Designing a minibinder against a RimJ/RimL acetyltransferase

A lysine near the end of a helix is the landmark of this site on a RimJ/RimL family protein N-acetyltransferase from Rhodobacterales. In the starting model, an 87-residue minibinder met it with a charged side chain, greasy side chains and a stretch of backbone. Every structure and binding effect here is a prediction model's informed guess, and none was measured.

Target sequence: MISPVTIPCPGAPIAEAARAALPVLRTQRLVLRAPELGDFALFKQLFSLPTAKFMGQPPDNEAIWAQFTNYTAGWTLRGDGMFTVCQNNTPVGFIFAGVEIGDQAIELGFFIAPEAQGQGIASEAATATLAHLRSLGPDQIVSYVAPENTASQALVAKLGGEQTGTLDGALVFSYPLDSDGGPEAYA

Starting binder: SEEEIESLKAQIRELRVEVQAKLDAVGDDPDAVEALEEDPTGIEFFILAGQLRVALRKASGGKKPENALAGLTFAEAVPAIDRLLEQ

In silico complex, binder last:
């Protein structure tokens, strides 16, 4: 199959200008930015791993590309979407911070490369992303976690996620929007 | 419920002994300490802590418990969870 990444892109300056207007998050070790075409190689690699079963397991390269573009398009359509997580200018994963069809609220999702796991990268990236999302004033932020995915449950708990229910067999965790017990908490 | 809170605290206190043993075994290497977050003991420790935070929030009428865990290293999160146990 011909890859969209390898086809000449005369419109690249337009895409670069659009990305320049989007948020860039910086932590001690990480830079989180909107995806570039070259990031698809890592995205595809992550969805080819056995652990991709917790990420929806797209059936083929076309579906993986569609998901990459869906997660990216939120930036243009909504002002929220997937971040590429970079360490030392090298992509090491993604944080999805947007909405898919069927979601109840803005979703926080985590896709970190195996060789970058165990270093607190997902926690660090997600903490920065949560702070960013909270500054936008959303009604709710959630994560969906398979019941058998205990590693993600632990991460979500560490991030302050509170289990609030289930959706299509997944556990739903909601992230409190502030430390003061916002308007929904009350009388 | 208060019963749920005390049950969770008891479970966390019991597991905390094993957490300390694992911390002692890896020594002062920051990377080895952080890797405990993915150890089965570390995973269960965070899952129970999250459940305790939810139970404490429900018991307080929705007030968020102090000692947020987000943004903390594993080494920092352990004392934060110890402080949850004292609430």
């Amino acid at each position: 199959m011909i890859s969209p990444v390898t086809i000449p892109c005369p419109g690249a300056p337009i895409a670069e200008a659009a990305r320049a207007a989007l948020p860039v998050l910086r932590t001690q070790r990480l830079v989180l930015r909107a995806p570039e075409l070259g990031d698809f190689a890592l995205f595809k690699q992550l969805f080819s791993l056995p652990t991709a079963k917790f990420m929806g397991q797209p059936p083929d390269n076309e579906a993986i590309w569609a998901q990459f573009t869906n997660y990216t398009a939120g930036w243009t359509l909504r002002g929220d979407g997937m971040f590429t997580v970079c360490q030392n200018n090298t992509p090491v994963g993604f944080i999805f911070a947007g909405v898919e069809i069927g979601d109840q609220a803005i979703e926080l999702g985590f896709f970190i490369a195996p060789e970058a796991q165990g270093q607190g990268i997902a926690s660090e990236a997600a903490t920065a992303t949560l702070a960013h999302l909270r500054s936008l004033g959303p009604d709710q932020i959630v994560s969906y976690v398979a019941p058998e995915n205990t590693a993600s449950q632990a991460l979500v708990a560490k991030l302050g996620g509170e289990q609030t229910g289930t959706l299509d067999g997944a556990l739903v965790f909601s992230y409190p929007l502030d430390s003061d017990g916002g308007p929904e908490a009350y009388a | 419920s208060e019963e749920e809170i005390e049950s969770l605290k008891a479970q966390i206190r019991e597991l905390r002994v094993e957490v300390q043993a694992k911390l002692d075994a890896v020594g002062d290497d920051p990377d080895a300490v952080e890797a405990l977050e993915e150890d089965p003991t570390g995973i269960e420790f965070f899952i129970l802590a999250g459940q305790l935070r939810v139970a404490l929030r429900k018991a307080s009428g929705g007030k968020k418990p102090e000692n947020a865990l987000a943004g903390l290293t594993f080494a920092e999160a352990v004392p934060a969870i110890d402080r949850l146990l004292e609430q």

That lysine was the target's K158. The binder's E37 formed a salt bridge with it, F46 and L69 lay against it, and the backbone of A70 and L72 hydrogen-bonded to it. The binder's third helix also placed I43 and I47 beside the target's A154 and paired R57 with its E162. A script chose the changes, applying them to the current lead, which at first was the starting binder.

The thing to know about E37W is that it was predicted to weaken binding greatly. The salt bridge from the binder's glutamate to the target's K158 could no longer form, and the model found no reliable placement for the binder. Tryptophan's large, rigid rings may have been too much for this spot.

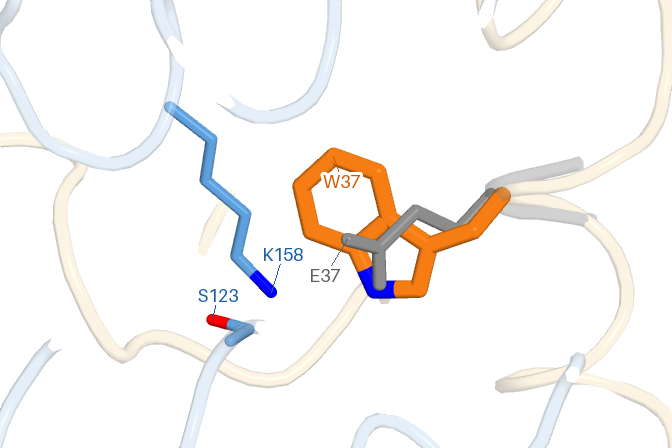
E37W laid onto the earlier design's pose near S123 and K158, with the old side chain gray, the new one orange and target residues blue. In every panel, a dashed line is a polar contact in that particular model; some don't hold up in repeat predictions, and the text doesn't count them.

The F46H variant was dropped, with far worse predicted binding. In the binder's third helix, phenylalanine had rested against the target's A154 and K158, and with histidine the docking became uncertain. A lysine has a long hydrocarbon stem, which a polar ring probably covers less well.

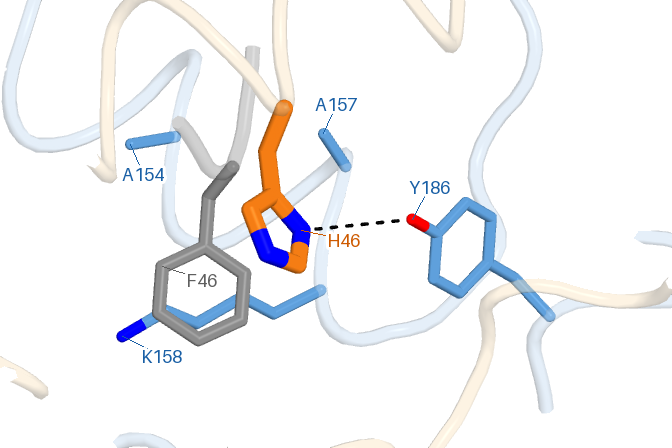
F46H with the target's A154, A157 and K158.

In the model, K64P made the binder much stickier, and it became the current lead. The binder's loop lysine had only grazed the target's D178 and S179, and the proline made no consistent contact, so contacts did not explain the gain. Proline restricts the backbone and may have steadied the loop.

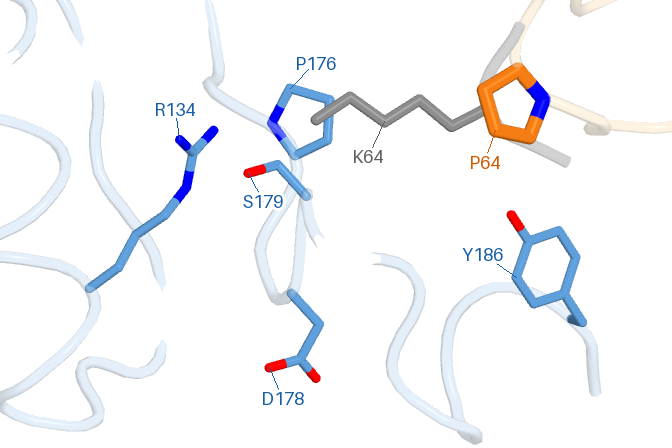
K64P with the target's P176, D178 and S179.

The short version for E37L: likely no change in binding. Leucine gave up the salt bridge but nestled against the target's A154, L155 and K158. The binder shifted, its D31 gaining a salt bridge to the target's R29 while nearing the like-charged E124, and its E38, L69 and A70 each losing a contact. Gains and losses apparently cancelled, and the lead stayed as it was.

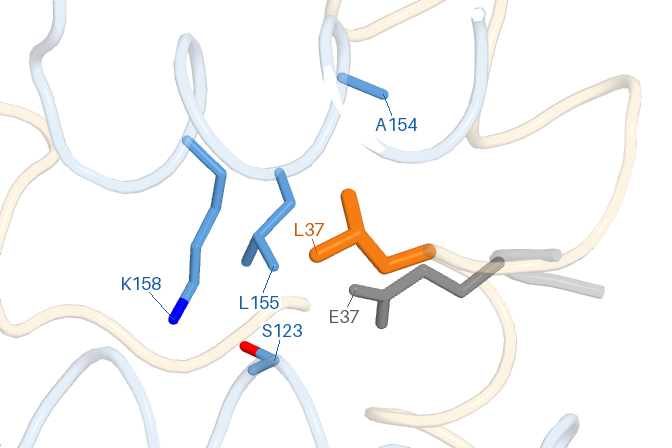
E37L with the target's A154, L155 and K158.

With A35L in place, the binder appeared in the model to fall far behind the current lead. Alanine, in its second helix, had sat against the target's G118 with a hydrogen bond between their backbones. Leucine reached Q119 too, but that bond disappeared, as did the contact between the binder's E38 and the target's Q117. The larger side chain may have prevented a close approach to this loop.

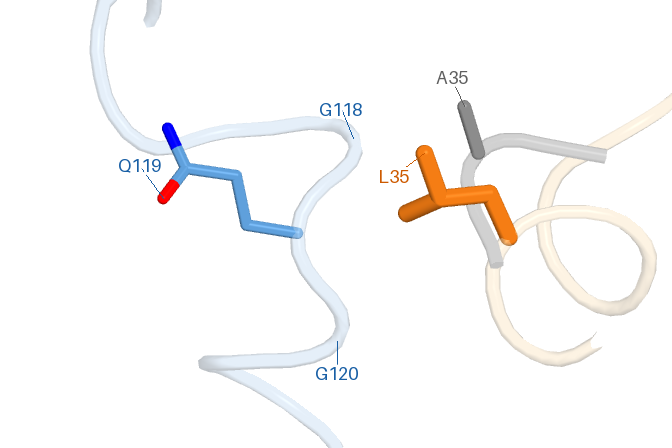
A35L with the target's G118, Q119 and G120.

A70H was predicted to weaken the interaction sharply. Like the alanine, histidine in this binder loop touched the target's L159 and kept the backbone hydrogen bond to K158. The contacts therefore offered no explanation, though a bulky ring may be awkward where backbones meet.

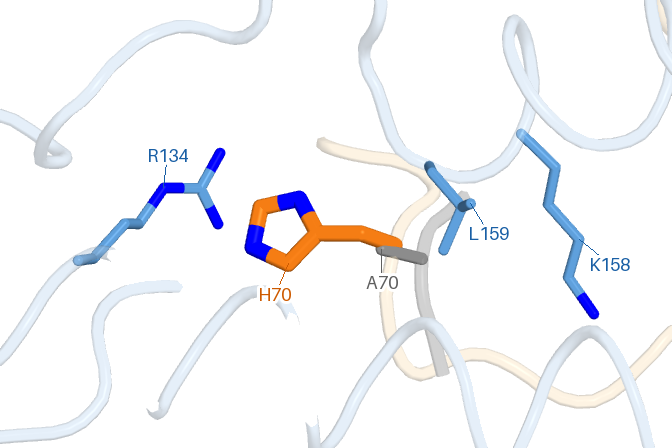
A70H with the target's R134, K158 and L159.

The variant combining E37L and I43M was a keeper, with better predicted binding, and became the current lead. Leucine again lay against the target's A154, L155 and K158, while methionine kept isoleucine's contacts with A151 and A154 but left T150. The binder shifted, again pairing its D31 with the target's R29, while its E38, F46 and L69 each lost a contact. Since E37L alone had been neutral, the flexible methionine presumably helped in this combination, but it was never tried alone.

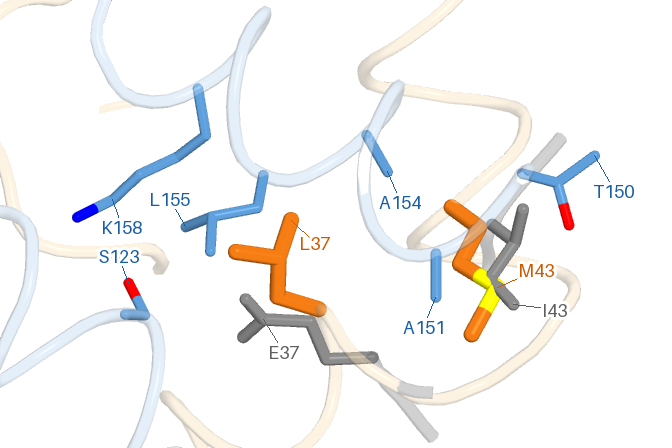
E37L and I43M with the target's T150, A151, A154, L155 and K158.

T73Y left the binder much less sticky in the prediction. Threonine and tyrosine at this loop position both merely brushed the target's K158, and the binder's R53 even gained a salt bridge to the target's E162. Nothing in those contacts accounted for the loss.

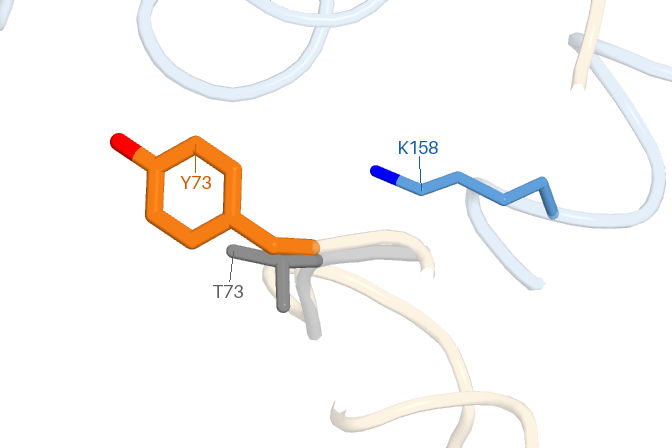
T73Y with the target's K158.

For D31K together with R57Q, the verdict was likely much worse binding. The binder's D31 and R57 had formed salt bridges with the target's R29 and E162, respectively. Reversing one charge and removing the other left the model unable to settle on a pose. Either change, or both, could have been responsible.

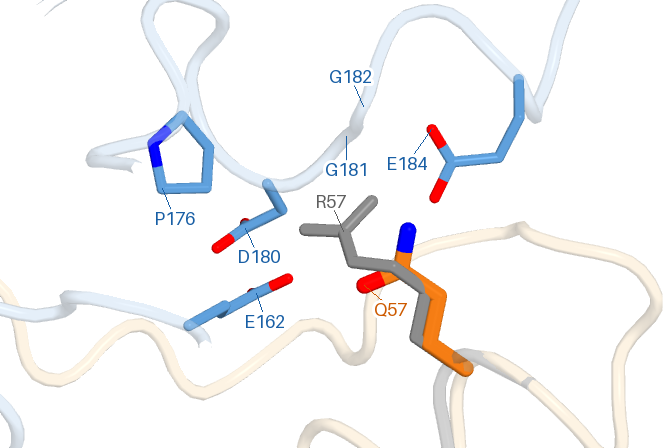
R57Q laid onto the earlier design's pose, with the target's E162, P176 and D180.

Carrying F46Y, the binder was expected to underperform the current lead. Phenylalanine had by now been touching only the target's K158. Tyrosine added A154 and A157, but the binder's D31 lost its bridge to the target's R29. Together with the histidine result, this suggested that the position prefers a wholly nonpolar ring.

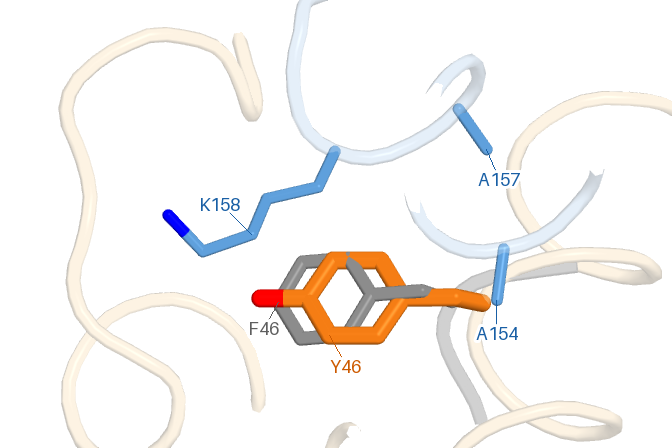
F46Y with the target's A154, A157 and K158.

The main point about A70V is that it weakened the predicted interaction. In the current lead, this binder alanine only skimmed the target's R134, K158, L159 and G160. Valine pressed against R134, and the R53 bridge to the target's E162 appeared again, yet neither was enough. Even modest extra bulk seemed unwelcome here.

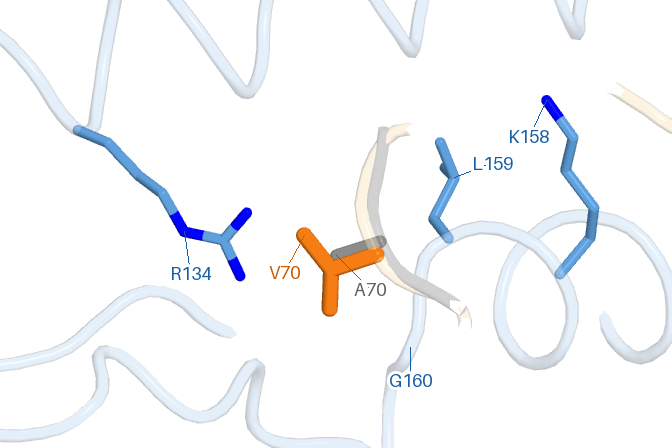
A70V with the target's R134, K158, L159 and G160.

The A70K variant was also dropped, its computed binding far worse. Lysine traded alanine's light contacts for glancing ones with the target's G181, G182 and P183. The binder's E34 came away from the target's G120, and its R57 no longer lay snugly against E162. With aromatic, branched and charged replacements all faring worse, size was the likeliest common problem.

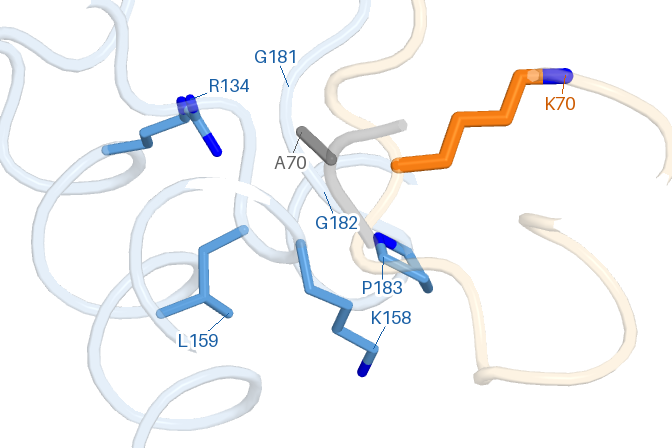
A70K with the target's R134, K158 and G181 to P183.

V33A made the binder stickier in the model and was carried forward into the current lead. Neither valine nor alanine at this second-helix position had a lasting contact with the target. The binder's R53 gained its bridge to the target's E162, but weaker designs had gained that too. Alanine favors helices more than valine does, so the benefit may have been indirect.

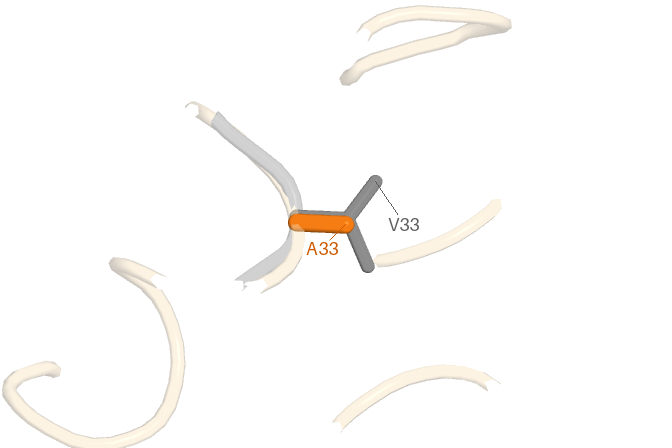
V33A, with no target residue close enough to be drawn.

In short, P65V with T73Q likely meant much worse binding. Both sat in the binder's loop, where valine lost proline's faint contact with the target's E162 and glutamine brushed K158 just as threonine had. Removing a proline may have loosened the loop, but the effects of the two changes could not be separated.

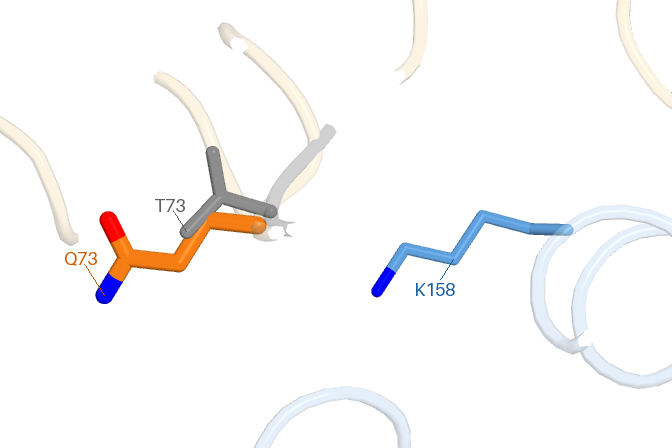
T73Q with the target's K158.

With M43K in place, the binder was predicted to roughly match the current lead, which was retained. Lysine touched the target's A151 and A154, as methionine had. Its long, unbranched stem probably did the same job, with the charged tip free to face water.

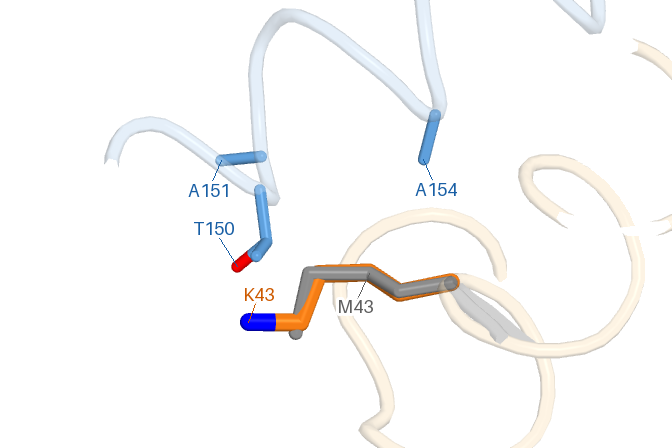
M43K with the target's T150, A151 and A154.

The best design overall carried V33A, E37L, I43M and K64P. It had a confidently modelled interface and was predicted to bind far better than the starting binder.

Final binder: SEEEIESLKAQIRELRVEVQAKLDAVGDDPDAAEALLEDPTGMEFFILAGQLRVALRKASGGKPPENALAGLTFAEAVPAIDRLLEQ

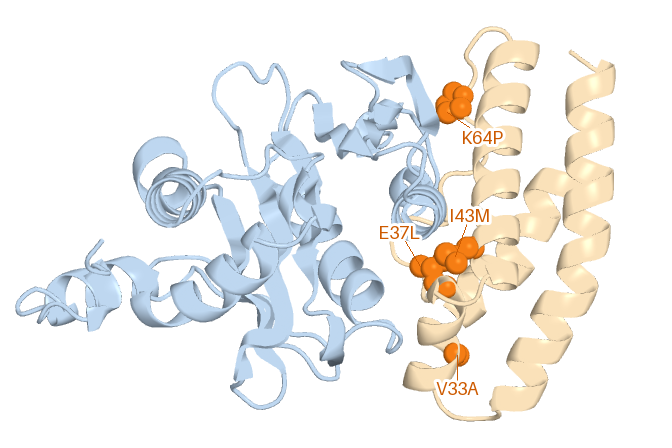
The final complex, with the target pale blue, the binder pale orange and side chains that differ from the start as orange spheres.

The predictions favored a binder that covered the target helix from T150 to K158 with hydrocarbon, supplied by binder positions 37, 43, 46 and 47. Phenylalanine suited 46 better than either polar ring. Position 37 accepted leucine or glutamate but not tryptophan, and 43 did about equally well with the long stem of methionine or lysine. In the final model, the target's K158 also had a salt bridge from the binder's E34 and a hydrogen bond from the L72 backbone.

Around that core, the favored design placed the binder's D31 opposite the target's R29, its R53 and R57 opposite E162, and its E38 against the backbone of the G118 to G120 loop. Most of these pairings were never tested individually. The predictions also favored small alanines at binder positions 33, 35 and 70, and proline at 64, which ended up against the target's D180. They argued against added bulk at 35 and 70, tyrosine at 73, and changing D31 and R57, or P65 and T73, together in the ways tried. An extra contact alone was a poor guide to better predicted binding.